The target was an N-acetyltransferase from Chloroflexota.

Target sequence: MRIRNYRQADEPSVIQIQRVAMQEDGLAEKSVSDLQDWLANSTMDALLNTFVINDDDDELNTWGQAGTLDGLEGETVGFVTVQLYQDRRSYHFLCRGAVHPQHRRENGGRILLVGALNRARILATEFEFEAEQEGLPIYFEALLPERDPASARLAARFEMHPTEEPAPQGMRLYRRELYVEEA

Starting binder sequence: MLNEKEVKKLEELFESIDSVAKFTTEEERKELEKELKKAKDLDSFMRILHKFLRKVLRKVAKEDPEGVERFRKQMKAILEKANKIGREIFLNN

All structures and changes in binding were predicted by computation, and none was checked experimentally.

## Round 1: Glu80→Met

Glu80→Met, in binder helix 4, was computed to be roughly neutral and was not retained. Glu80 had formed a salt bridge with target Arg119 and rested against target Ile122. Methionine kept only the Ile122 contact, suggesting that the charge pair contributed little net benefit.

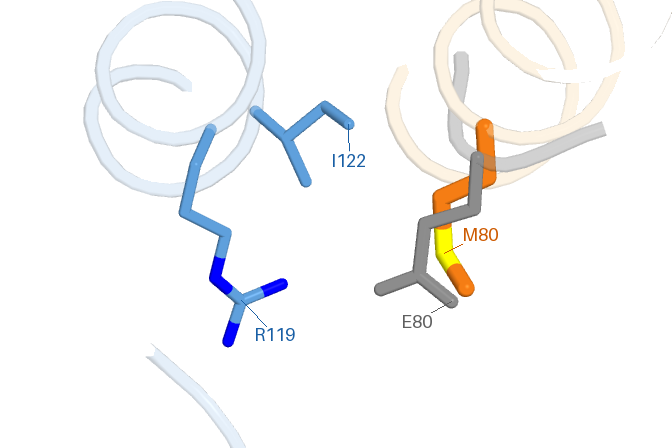
Glu80→Met, with the old side chain in gray, the new one in orange, and target Arg119 and Ile122 in blue. Throughout, dashed lines are the polar contacts of just the one model drawn; only those that persist from model to model count as bonds in the text.

## Round 2: Glu80→Lys

At the same position, Glu80→Lys left the design about as likely to bind, by the model, and the starting sequence remained the current lead. Lysine also lost the salt bridge to target Arg119 while staying against target Ile122. Because even charge reversal was tolerated, the aliphatic stem common to all three side chains may have mattered more than their tips.

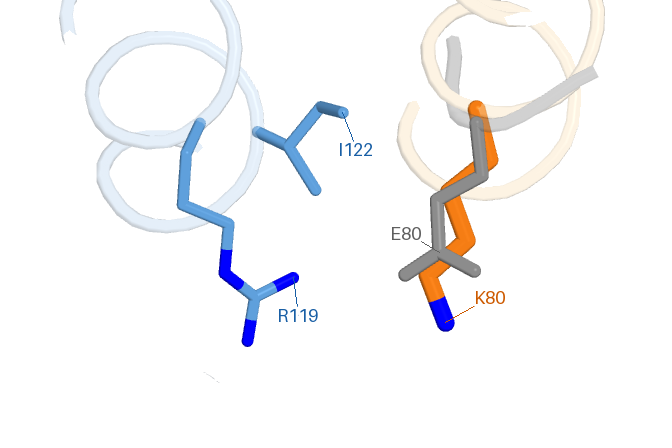
Glu80→Lys beside target Arg119 and Ile122.

## Round 3: Arg58→Lys

Predicted binding was essentially unchanged by Arg58→Lys in binder helix 3, and arginine was kept. Either cation formed a salt bridge with target Glu132, consistent with their being interchangeable here. Binder Arg54 also paired with Glu132 in the variant, without evident benefit.

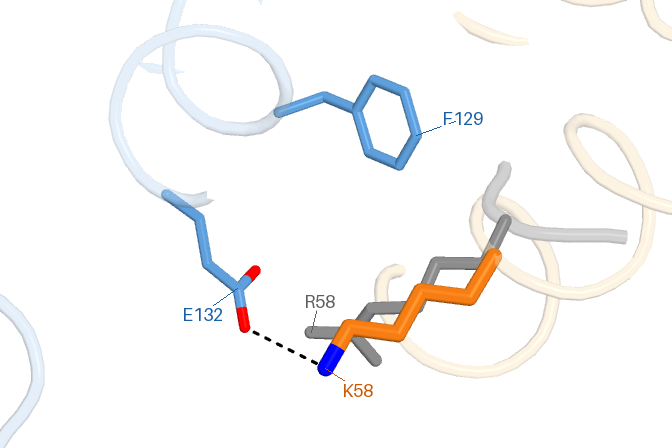
Arg58→Lys with target Phe129 and Glu132.

## Round 4: Leu42→Lys

The helix 3 substitution Leu42→Lys was expected to give a weaker binder and was discarded. Leucine had lain against target Val114, whereas lysine only grazed Val114 and Asn118. Elsewhere, binder Leu91 lost its packing with target Ile111, and binder Asn92 lost its packing and backbone hydrogen bond with target Arg2. These losses, along with an unpaired charge near a nonpolar surface, probably outweighed new salt bridges from binder Arg54 to target Glu128 and Glu182.

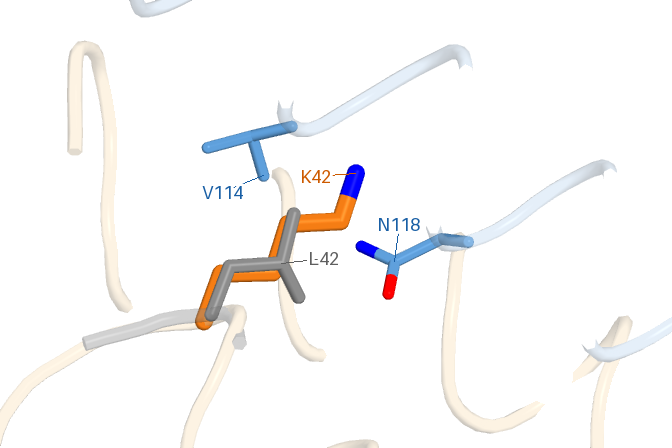
Leu42→Lys near target Val114 and Asn118.

## Round 5: Lys51→Tyr

Lys51→Tyr, also in binder helix 3, made no appreciable computed difference and was not adopted. Lysine had only brushed target Glu181, and tyrosine was similarly peripheral to target Glu182. Neither seemed engaged enough to influence the interface.

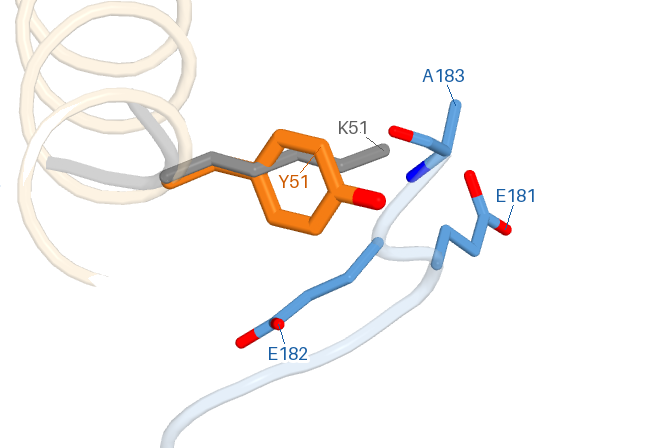
Lys51→Tyr with target Glu181, Glu182 and Ala183.

## Round 6: Leu79→Trp

With Leu79→Trp in helix 4, the design was far less likely to bind, by the model, so leucine stayed. Leu79 had made only glancing contact with target Ile122 and Thr125. The variant could not be placed reliably on the target, leaving no new contacts to interpret. One possibility is that the bulky indole did not fit the space available.

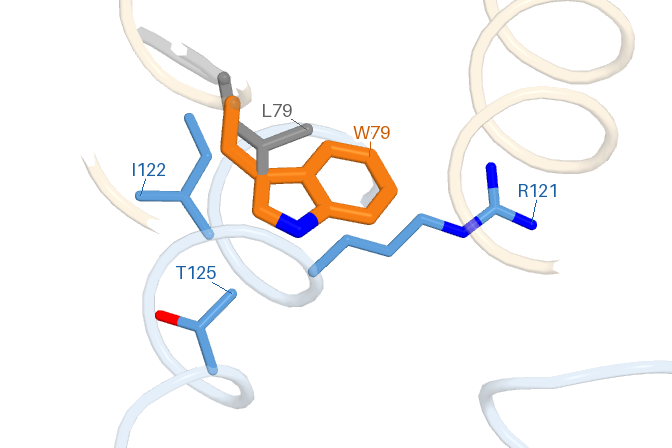
Leu79→Trp with target Arg121, Ile122 and Thr125.

## Round 7: Leu91→Lys

Leu91→Lys, at the end of binder helix 4, was expected to bind about as well as the current lead and was set aside. Leucine had contacted target Ile111, while lysine lay along target Arg2, bringing like charges together. Binder Asn92 lost its contacts with target Arg2 and Ile3, and binder Glu69 approached the similarly charged target Glu130. New packing of binder Asp43 against target Val114 and a hydrogen bond from binder Arg87 to target Asn5 may have compensated.

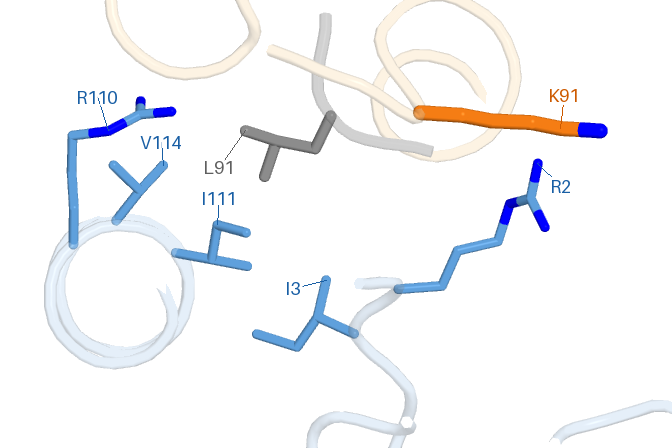
Leu91→Lys among target Arg2, Ile3, Ile111 and Val114.

## Round 8: Asp43→Asn

Asp43→Asn, in binder helix 3, was computed to be favorable, and this variant became the current lead. A salt bridge with target Arg121 gave way to a hydrogen bond with the same residue. The contacts alone did not explain the gain. A neutral amide costs less to desolvate than a carboxylate, and it may also have been better suited to the nearby acidic end of the target chain.

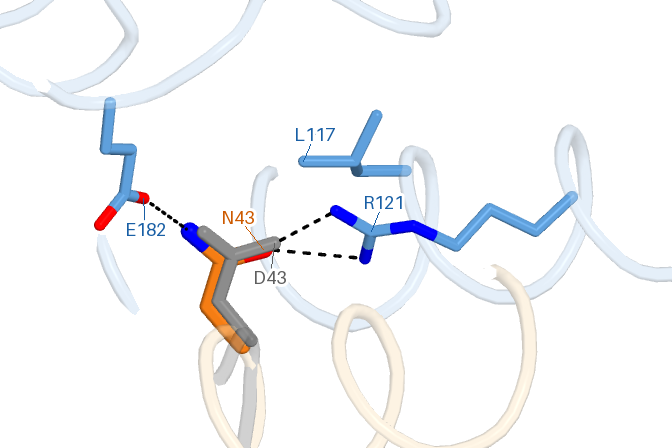
Asp43→Asn with target Leu117, Arg121 and Glu182.

## Round 9: Arg72→Tyr

Introduced into helix 4 of the new lead, Arg72→Tyr was expected to yield a much weaker binder and was rejected. Arginine had lain across target Thr125 and Glu126, hydrogen-bonded to the Thr125 backbone and formed a salt bridge with target Glu130. Tyrosine contacted target Thr125 and Phe129 but replaced neither polar interaction, the likely reason for the decline. Other contacts shifted too: binder Asn43 exchanged target Arg121 for Val114 and Asn118, and binder His50 lost its packing against Arg121.

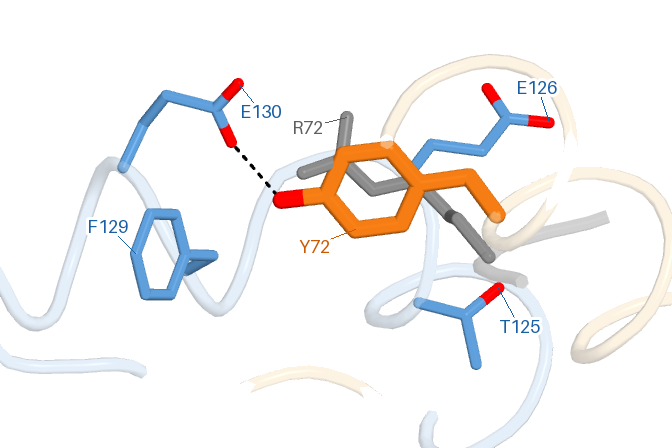
Arg72→Tyr with target Thr125, Glu126, Phe129 and Glu130.

## Round 10: Lys76→Met

One turn further along binder helix 4, Lys76→Met was computed to be strongly unfavorable and was not kept. Lysine had combined packing against target Ile122 with a salt bridge to target Glu126. Methionine still touched both residues, and binder Leu79 gained contact with Ile122. Added nonpolar contact apparently could not make up for leaving Glu126 without this countercharge.

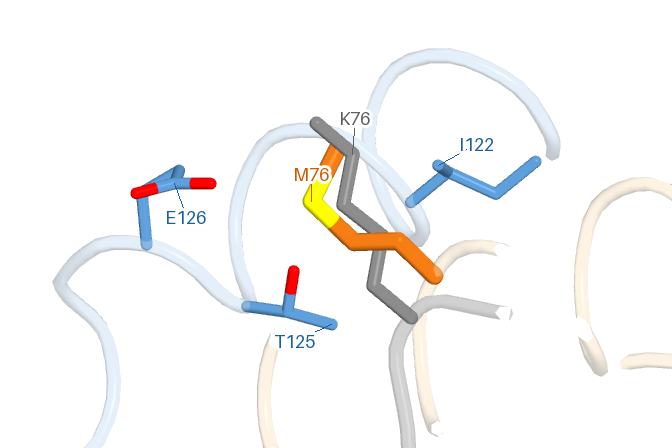
Lys76→Met beside target Ile122, Thr125 and Glu126.

## Round 11: Leu91→Ile

Leu91→Ile, in helix 4, made the design more likely to bind, by the model, and was carried forward alongside Asn43. In the preceding lead, binder Leu91 had only skimmed target Met1, Ile3, Ile111 and Val114. Isoleucine settled against Ile3 and Ile111. Its β-branched shape presumably fitted this hydrophobic patch more closely than either leucine or the lysine tried earlier.

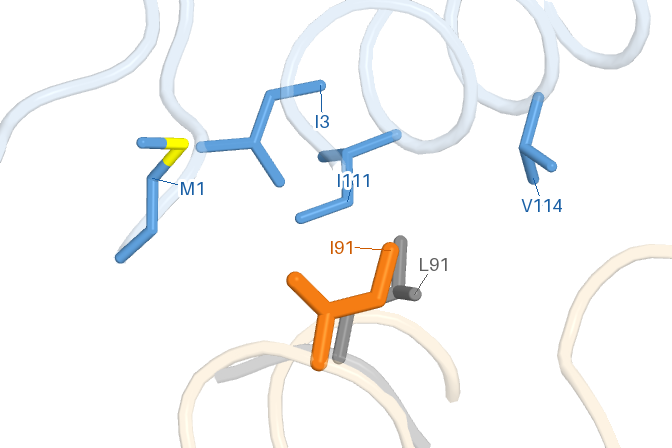
Leu91→Ile among target Met1, Ile3, Ile111 and Val114.

## Round 12: Leu42→Ser

The Leu42→Ser variant, altered in helix 3, was expected to be a stronger binder and replaced the current lead. Packing against target Val114 was exchanged for a hydrogen bond to target Asn118, and binder His50 gained packing against target Glu128. Serine and lysine both gave up the close Val114 contact, so that loss alone was unlikely to explain round 4. The short, neutral hydroxyl side chain found a polar partner where lysine had not, which may account for their opposite outcomes.

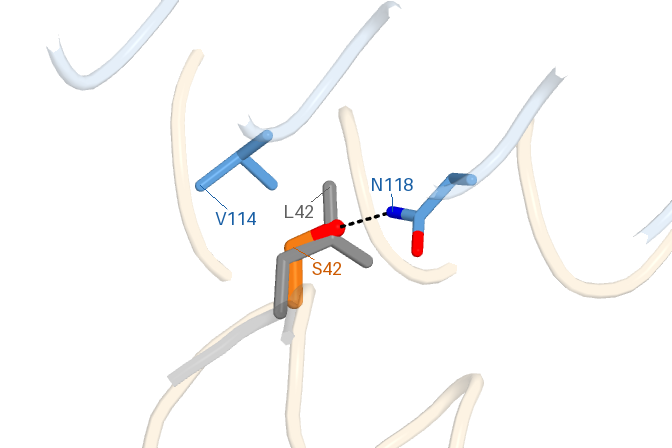
Leu42→Ser near target Val114 and Asn118.

## Round 13: Met46→Thr

Met46→Thr, in binder helix 3, was computed to be neither favorable nor unfavorable, and methionine was retained. Methionine had spanned target Asn118 and Ile122. The shorter threonine lost Ile122 but added a hydrogen bond to Asn118, and binder Ser42 gained a backbone hydrogen bond with that residue. These polar gains may have balanced the lost packing and a closer approach of binder Glu69 to target Glu130.

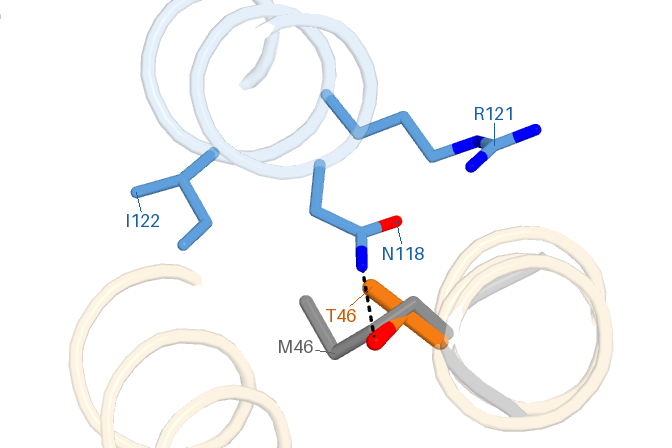
Met46→Thr with target Asn118, Arg121 and Ile122.

## Round 14: Arg47→Lys

The neighboring substitution Arg47→Lys left the modelled likelihood of binding about the same, and the current lead stood. Arginine had rested against target Glu181 and Glu182, whereas lysine hydrogen-bonded to the backbone of target Val180. Binder Arg54 also gained a salt bridge with target Glu132. The two arrangements appeared to be of similar value.

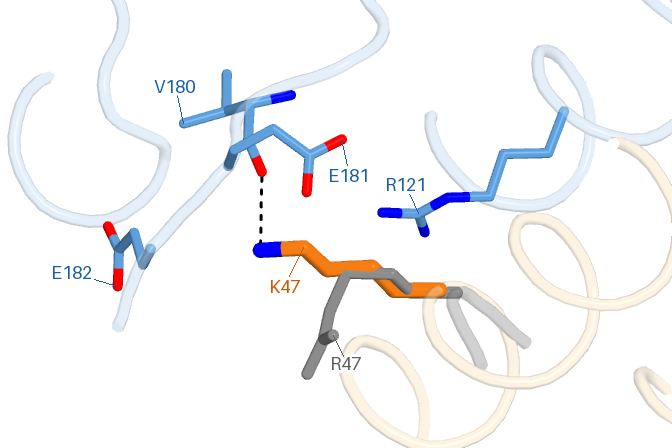
Arg47→Lys with target Arg121, Val180, Glu181 and Glu182.

## Round 15: Met75→His

For Met75→His, in helix 4, the expected result was a binder of comparable strength, and the substitution was not taken up. Methionine had leaned on target Thr125, while histidine made no persistent contact with the target. That packing therefore seemed dispensable.

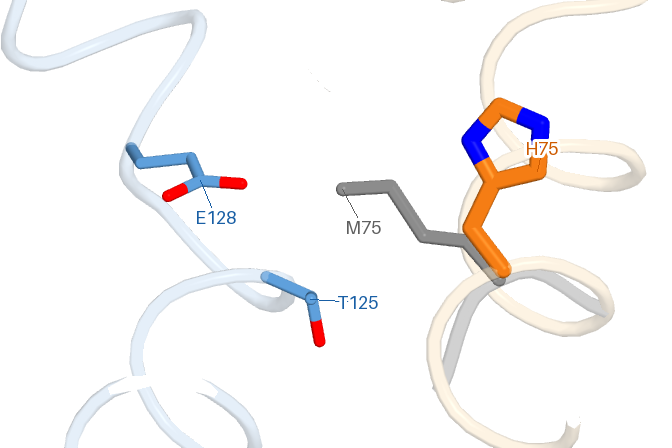
Met75→His near target Thr125 and Glu128.

## Final design

The best design combined Leu42→Ser, Asp43→Asn and Leu91→Ile. It was expected to be a much stronger binder than the starting design, and its interface was predicted with confidence.

Final binder sequence: MLNEKEVKKLEELFESIDSVAKFTTEEERKELEKELKKAKDSNSFMRILHKFLRKVLRKVAKEDPEGVERFRKQMKAILEKANKIGREIFINN

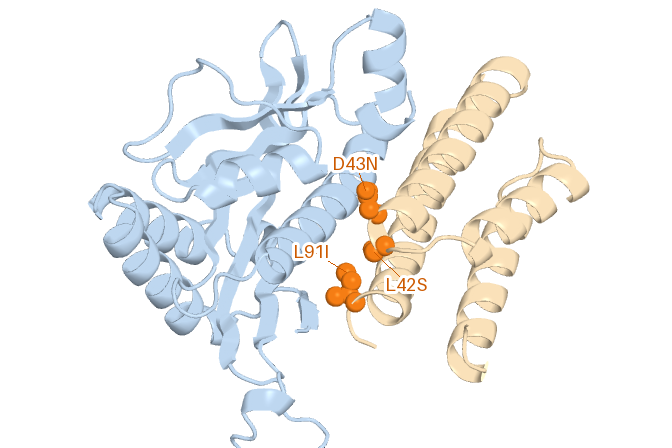
The final complex, with the target in pale blue, the binder in pale orange, and the substituted side chains Ser42, Asn43 and Ile91 as orange spheres.

## What the predictions favored

Binder helices 3 and 4 carried the interface. The predictions most clearly favored long, positively charged side chains at binder positions 72 and 76, facing target Glu130 and Glu126. They also favored small, neutral hydrogen-bonding residues at 42 and 43, facing target Asn118 and Arg121, and isoleucine at 91 against target Ile3 and Ile111.

In the final model, binder His50 and Arg54 lay against target Glu128 and Tyr179, binder Leu57 and Ala61 met target Phe129, and binder Arg87 and Asn92 engaged the target's N-terminal strand, although none of these positions was varied. Binder positions 46, 47, 51, 58, 75 and 80 tolerated the substitutions tried.

The predictions argued against lysine at binder position 42, the bulk of tryptophan at 79, and trading the salt bridges at 72 or 76 for uncharged packing.